Scientist: The starting design is an 84-residue helical minibinder against a bacterial LemA family protein.

Target: MNRLLLVAAFFVLVAGCTSSRQTVSSERPRSYVETADWLTRDIGLVDKHLIGDQFNLAEQEAERLVGYANDLAKFDPLRTGEEANDYHEFLAQCEDLRRSSDRLLYLIQQRRRESAKDQLGVVAARYNRISRAFGPGNEVSLHERPAEKLRGLDTRKLELPGELIPSR

Starting binder: SEEEKQADKLLEFLQENPAGNPEDVEELMEIIKEIVEISKKVLDKYPDSKKAKKVLSEKYESLGDIALDNGEYEEAAEYYKKAI

Co-folded model of the target and the binder:
Amino acid sequence: MNRLLLVAAFFVLVAGCTSSRQTVSSERPRSYVETADWLTRDIGLVDKHLIGDQFNLAEQEAERLVGYANDLAKFDPLRTGEEANDYHEFLAQCEDLRRSSDRLLYLIQQRRRESAKDQLGVVAARYNRISRAFGPGNEVSLHERPAEKLRGLDTRKLELPGELIPSR
Amino acid sequence: SEEEKQADKLLEFLQENPAGNPEDVEELMEIIKEIVEISKKVLDKYPDSKKAKKVLSEKYESLGDIALDNGEYEEAAEYYKKAI
């Protein structure tokens, strides 16, 4: 048994007893595309479980999401220009995603449901920007039922409730 | 009152899923800012509305969080101040 494997096992044991220890486990992505796929999956799962008030599940998924956001920058993206600015922009957008994902996890851990839902919107938008610009183009859609009603509403013309809110 | 109950119901609707699928973070911020303005209008008429105060505080905090993520530290501080 080589000493690297013993050190990794020891680190896992010393690091403690939370579900966040799964970040050391077998769920490491092996490519840019696989990392992107796992990100879309976990963004969608956090969305589902925040709506359902299942904070323990949402926390586990957000912990994985943070890990995959860290991993994304370690791979070469599918699309860059030949200029150094494009790769630096990729790395900057990955850092934005990572930072936003960390904050999402924090808000979920604090059981701040409404703030977490807003922050998930940031995470989704930042992932989707990366996916459009650098590949693979697999954007995530968050649950929209009440928000679709809001998009049809001209909030700049709202006066006091009951008179100007469109029915439906 | 019935008008205040309708205002609270509107705020609950806006609070649950304010953004949907914004095209980018800037669109998300604009939607949250619109909810802030609605909350202010409710408070103008119902100054003691607990729901409007709660929503206003939560949305200013979200704007602060987003500004902080953008590296806009002075803007974030102003939003957090307003959240109090």

How does it sit?

Colleague: Binder helices 2 and 3 lie against the target's helical surface around D118, V122 and R126, while helix 1 reaches K149, L150 and P161. All structures and binding effects here are computed, not measured.

Scientist: Binder Q15 touches target E114, and V25 touches target V122 and R126. Does Q to Y at position 15, with V to L at position 25, reduce affinity?

Colleague: Yes, predicted affinity falls, so the start remains the current lead. Y15 keeps E114, but L25 loses R126. Leucine may fit less well there, though either mutation could be responsible.

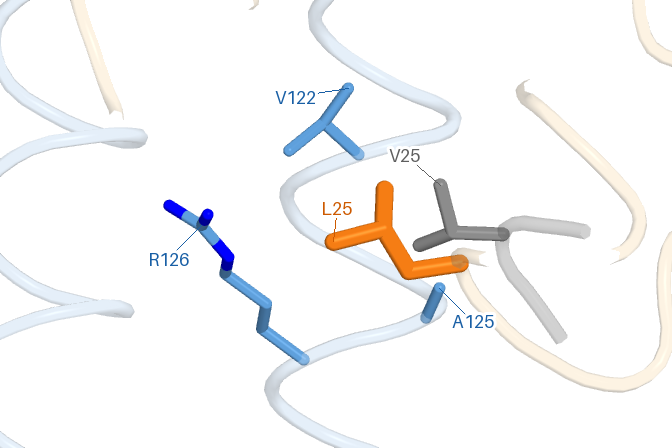
V to L at position 25 (old side chain gray, new orange), with target V122, A125 and R126 in blue. Here and below, any dashes link polar atoms that lie close in one sampled model; a bond that most other predictions lack is treated as absent in the text.

Scientist: Binder L28 rests on target G121 and V122, and D65 on target R103. What happens with L to Q at position 28 and D to L at position 65?

Colleague: Binding likely stays put, and neither is kept. The binder shifts, Q28 trades target V122 for a hydrogen bond to D118's backbone, and L65 meets target L107. Gains and losses may cancel.

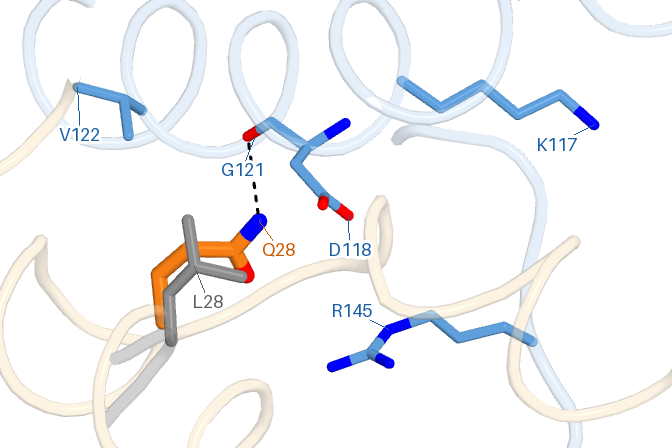
L to Q at position 28, with target D118, G121 and V122.

Scientist: Binder K9 has no steady partner, while E61 forms a salt bridge with target R112. What follows from K to E at position 9 plus E to L at position 61?

Colleague: Improvement, as predicted, making this the current lead. E9 has no steady partner either, L61 only grazes target R112 and S115, and binder P18 gains target D118. These contacts don't clearly explain the gain.

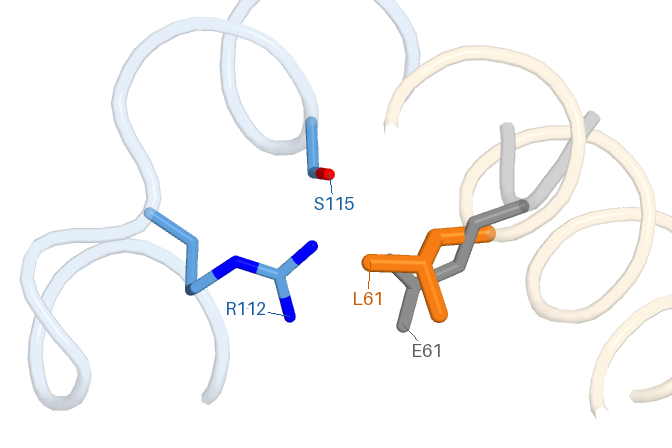
E to L at position 61, with target R112 and S115.

Scientist: Binder E58 lies against target E114. Does E to P at position 58 reduce affinity?

Colleague: No, predicted affinity is about the same, and E58 stays. Proline also touches E114, suggesting this contact needs no charge.

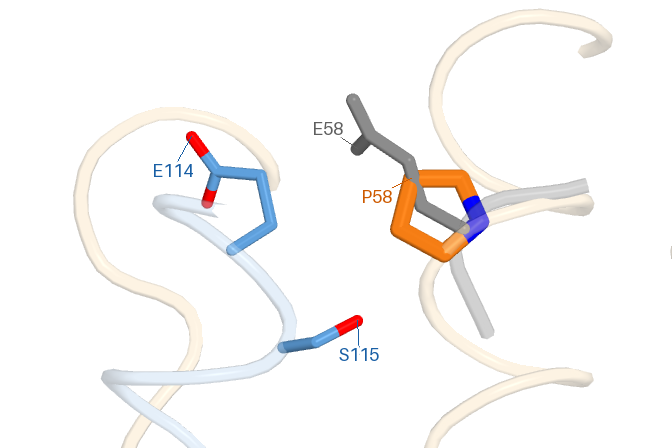
E to P at position 58, with target E114 and S115.

Scientist: Binder E34 makes no lasting contact. What happens with E to D at position 34?

Colleague: Binding likely holds level, so the mutation is dropped. The pose shifts and D34 hydrogen-bonds to target T155, perhaps merely replacing bonds to water.

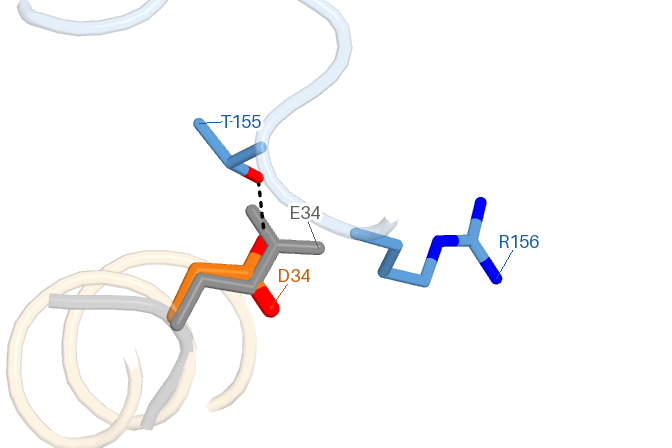
E to D at position 34, the old binder overlaid on the new pose, with target T155 and R156.

Scientist: Binder Q15 touches target E114, and E30 has no steady partner. A verdict on Q to R at position 15 with E to K at position 30?

Colleague: Improvement, by prediction, and both join the current lead. R15 forms a salt bridge with E114, while K30 remains unpaired. The pose shifts, adding a bridge from binder E3 to target K157. Charge pairing plausibly helps, but neither mutation is isolated.

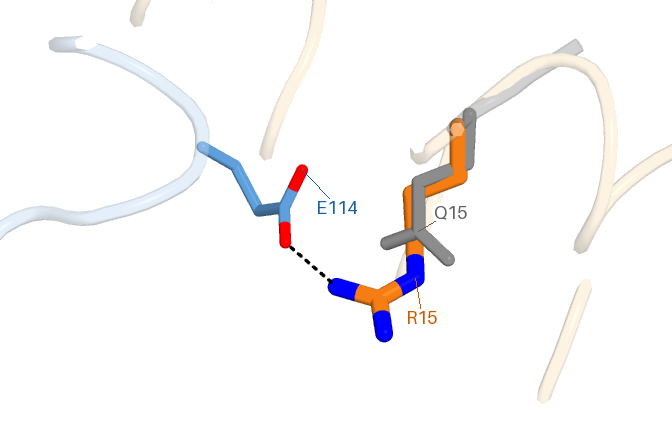
Q to R at position 15, with target E114.

Scientist: Binder Q6 hydrogen-bonds to target G152's backbone and touches L153. Does Q to A at position 6 reduce affinity?

Colleague: No, modelled affinity hardly moves, and Q6 stays. Alanine only brushes target I165, so glutamine's contacts seem dispensable.

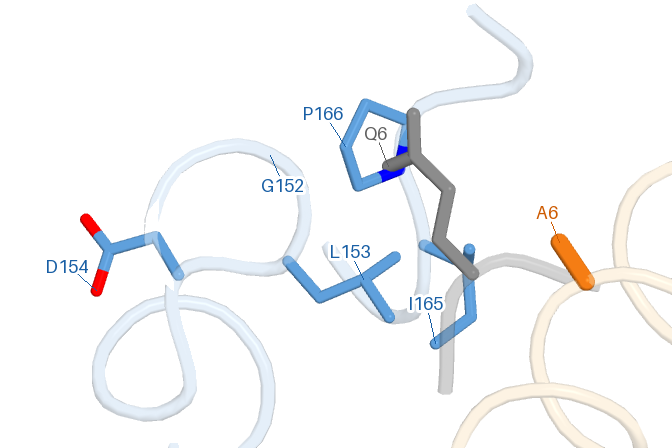
Q to A at position 6, with target G152, L153 and I165.

Scientist: Binder loop residue N21 touches target S141 and hydrogen-bonds to E144 and L142's backbone. What happens with N to I at position 21?

Colleague: Binding likely goes down, so N21 stays. Isoleucine contacts target A124, S141 and L142, but its side chain cannot form hydrogen bonds, which probably explains the loss.

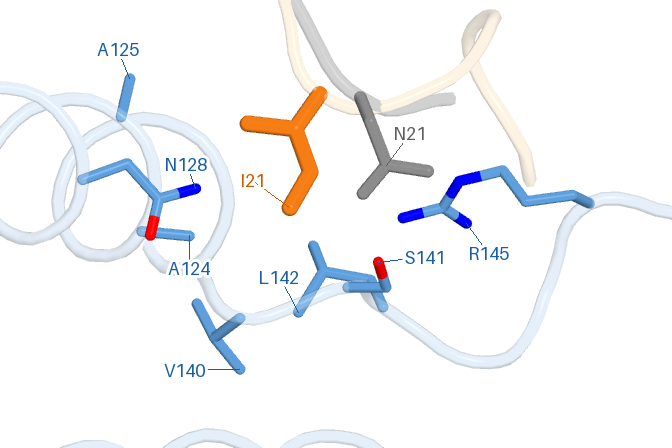
N to I at position 21, with target A124, S141 and L142.

Scientist: Binder E12 lacks a steady partner, and I32 sits against target D118. A verdict on E to R at position 12 plus I to Y at position 32?

Colleague: Decline, predicted to be large, and neither is kept. R12 skims target P166, Y32 hydrogen-bonds to D118, and the binder shifts. The bulky ring may force that move, though the two effects aren't separated.

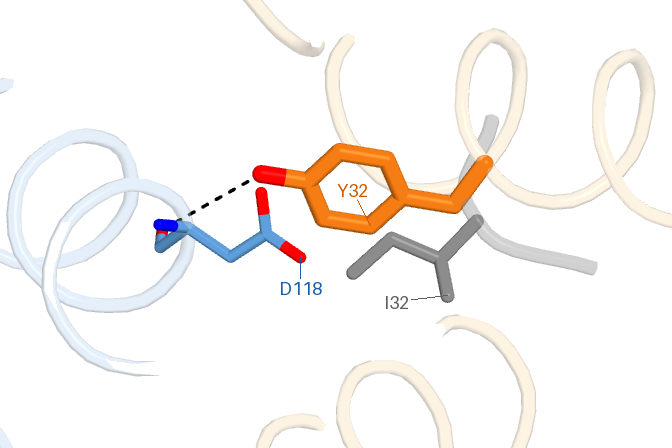
I to Y at position 32, with target D118.

Scientist: Binder K41 forms a salt bridge with target E159. Does K to W at position 41 reduce affinity?

Colleague: No, it raises predicted affinity and enters the current lead. Tryptophan spreads over target L158, E159, L160, P161 and L164. Covering this largely nonpolar stretch probably outweighs the lost charge pair.

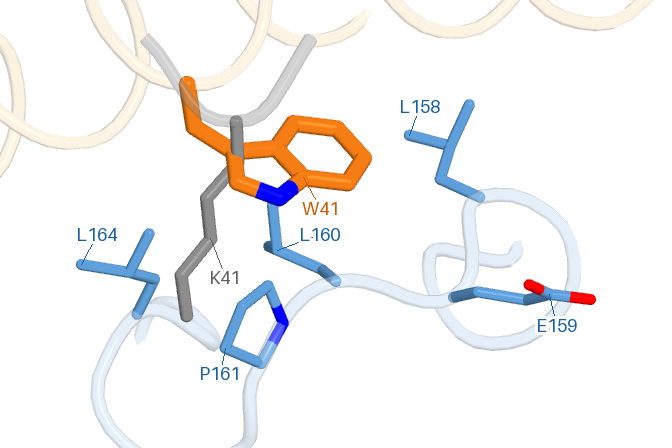
K to W at position 41, with target L158, E159, L160, P161 and L164.

Scientist: The backbones of binder E16 and D69 hydrogen-bond to target K117 and R99 respectively, and D69 touches target S100. What happens with E to A at position 16 and D to H at position 69?

Colleague: Binding likely drops sharply, and both are discarded. A16 keeps its backbone bond, whereas H69 leaves R99 and S100 for target R103. Histidine may fit poorly, but this pair alone can't establish that.

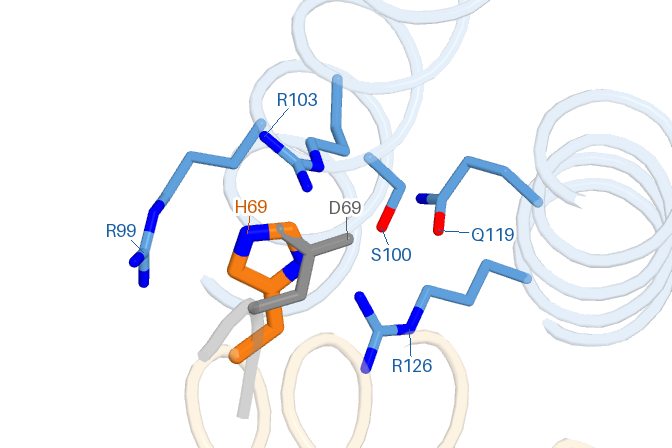
D to H at position 69, with target R99, S100 and R103.

Scientist: Binder Y80, on helix 4, has no stable target contact. A verdict on Y to A at position 80?

Colleague: None: no real change is predicted, and Y80 stays. Alanine makes no steady contact either, so the ring seems unnecessary for binding.

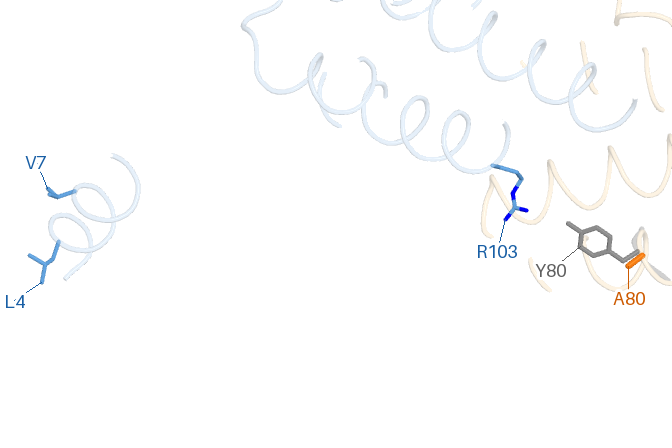
Y to A at position 80, with target L4, V7 and R103.

Scientist: With binder E16 bonded to target K117 and Y80 unengaged, does E to K at position 16 plus Y to H at position 80 reduce affinity?

Colleague: No, computed affinity holds, and neither is adopted. H80 stays unengaged, and K16 keeps the bond, presumably because a backbone bond can survive a side chain's charge reversal.

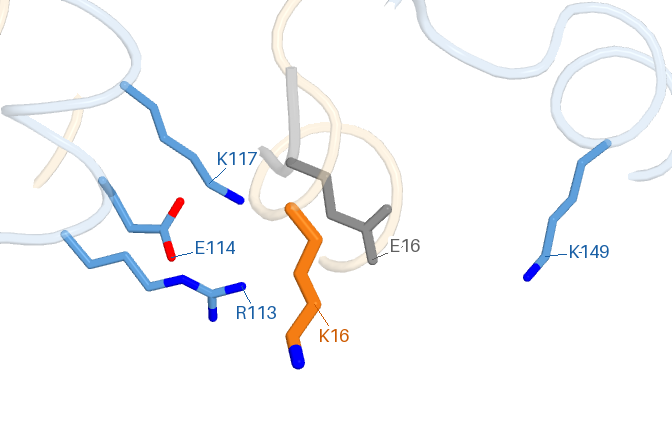
E to K at position 16, with target E114 and K117.

Scientist: What happens with D to H at position 69 alone, where aspartate meets target R99 and S100?

Colleague: Binding likely goes down, so D69 stays. Histidine touches target R99 and R103 but loses the hydrogen bond and S100, perhaps through its bulk. The earlier paired variant falls further, suggesting alanine at 16 adds a cost there.

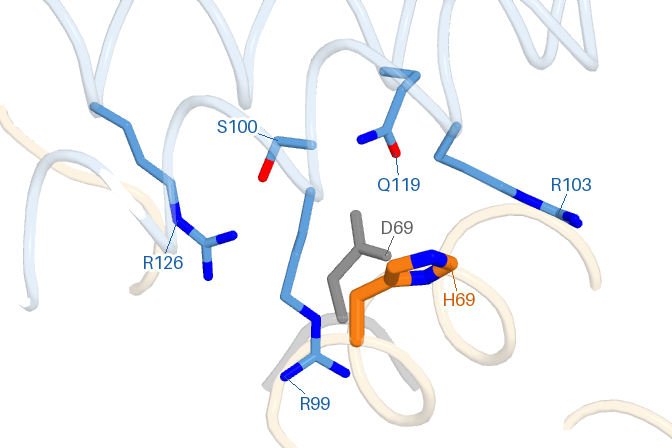
D to H at position 69, with target R99, S100 and R103.

Scientist: Binder S57 has no regular partner. A verdict on S to I at position 57?

Colleague: None, in terms of predicted change, and S57 stays. Isoleucine finds no partner either, so its nonpolar surface probably goes unused.

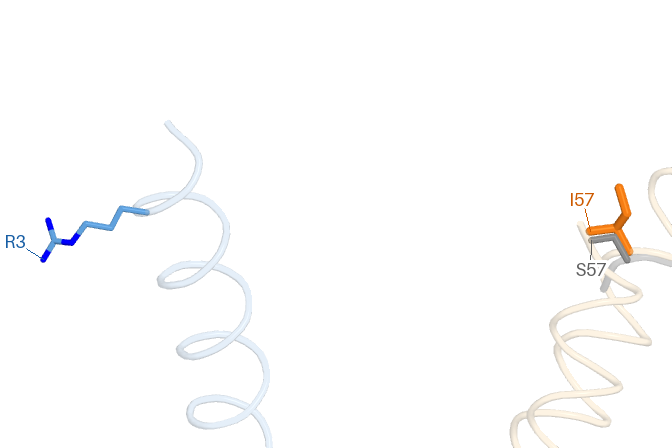
S to I at position 57, with target R3.

Scientist: Binder A7 touches target L158, and E58 touches target E114. Does A to G at position 7 with E to R at position 58 reduce affinity?

Colleague: Yes, predicted affinity falls greatly, and both are dropped. R58 gains a salt bridge with E114, but G7 loses L158 and binder W41 loses target L164. Glycine may loosen helix 1, although its effect isn't isolated.

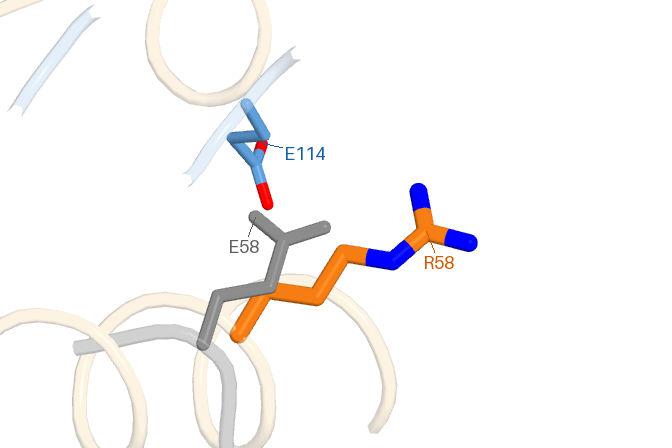
E to R at position 58, with target E114.

Scientist: Binder D69 still meets target R99 and S100. What happens with D to S at position 69?

Colleague: Binding likely stays put, as does the current lead. Serine retains S100 and hydrogen-bonds to target Q119 and, through its own backbone, R126. Compact polarity seems to matter more here than negative charge.

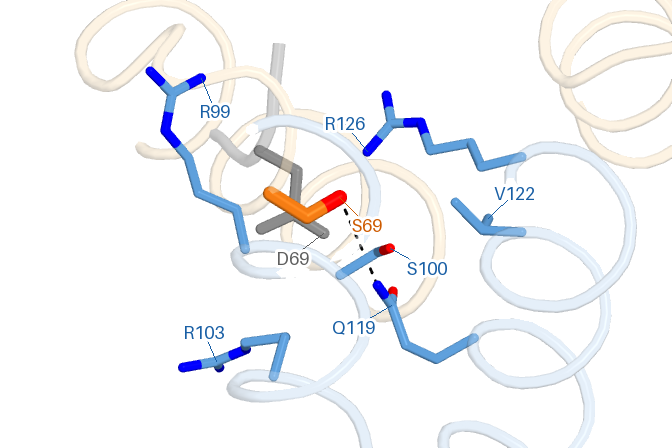
D to S at position 69, with target S100, Q119 and R126.

Scientist: Binder Y80 remains without a partner. A verdict on Y to I at position 80?

Colleague: None, with predicted binding about equal, so Y80 stays. Isoleucine also lacks steady contact, consistent with a position outside the interface.

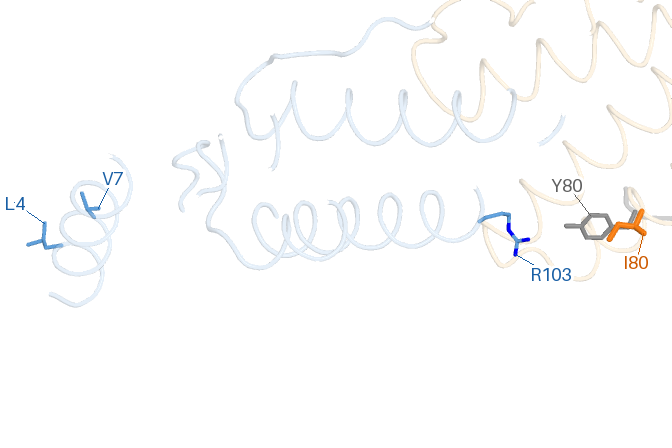
Y to I at position 80, with target L4, V7 and R103.

Scientist: Which design is best overall?

Colleague: The variant carrying E9, R15, K30, W41 and L61. It is predicted to bind far better than the start, with a confidently modelled interface.

Final binder: SEEEKQADELLEFLRENPAGNPEDVEELMKIIKEIVEISKWVLDKYPDSKKAKKVLSEKYLSLGDIALDNGEYEEAAEYYKKAI

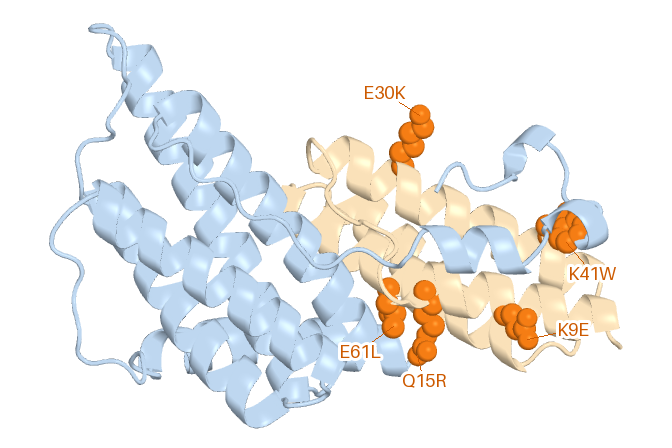
The final complex, target pale blue and binder pale orange, with side chains that differ from the start as orange spheres.

Scientist: What does this target want from a binder?

Colleague: The predictions favor a large aromatic at binder position 41 against the target's L158 to L164 stretch, a hydrogen-bonding side chain at 21, and a compact polar one at 69. Arginine at 15, facing target E114, is favored together with K30, and E9 with L61, but only as pairs.

In the modelled interface, binder V25, L28 and I66 cover target V122, binder I32, K59 and S62 engage target D118, and binder F13 lies among target P146, L150 and L153. Several of these are never varied, and position 28 tolerates glutamine in one pair.

The predictions argue against isoleucine at 21 and histidine at 69. Less certainly, since they come from paired mutations, they discourage extra bulk at 25 or 32 and glycine at 7. They favor preserving the fit, because a new hydrogen bond or salt bridge does not reliably improve predicted binding.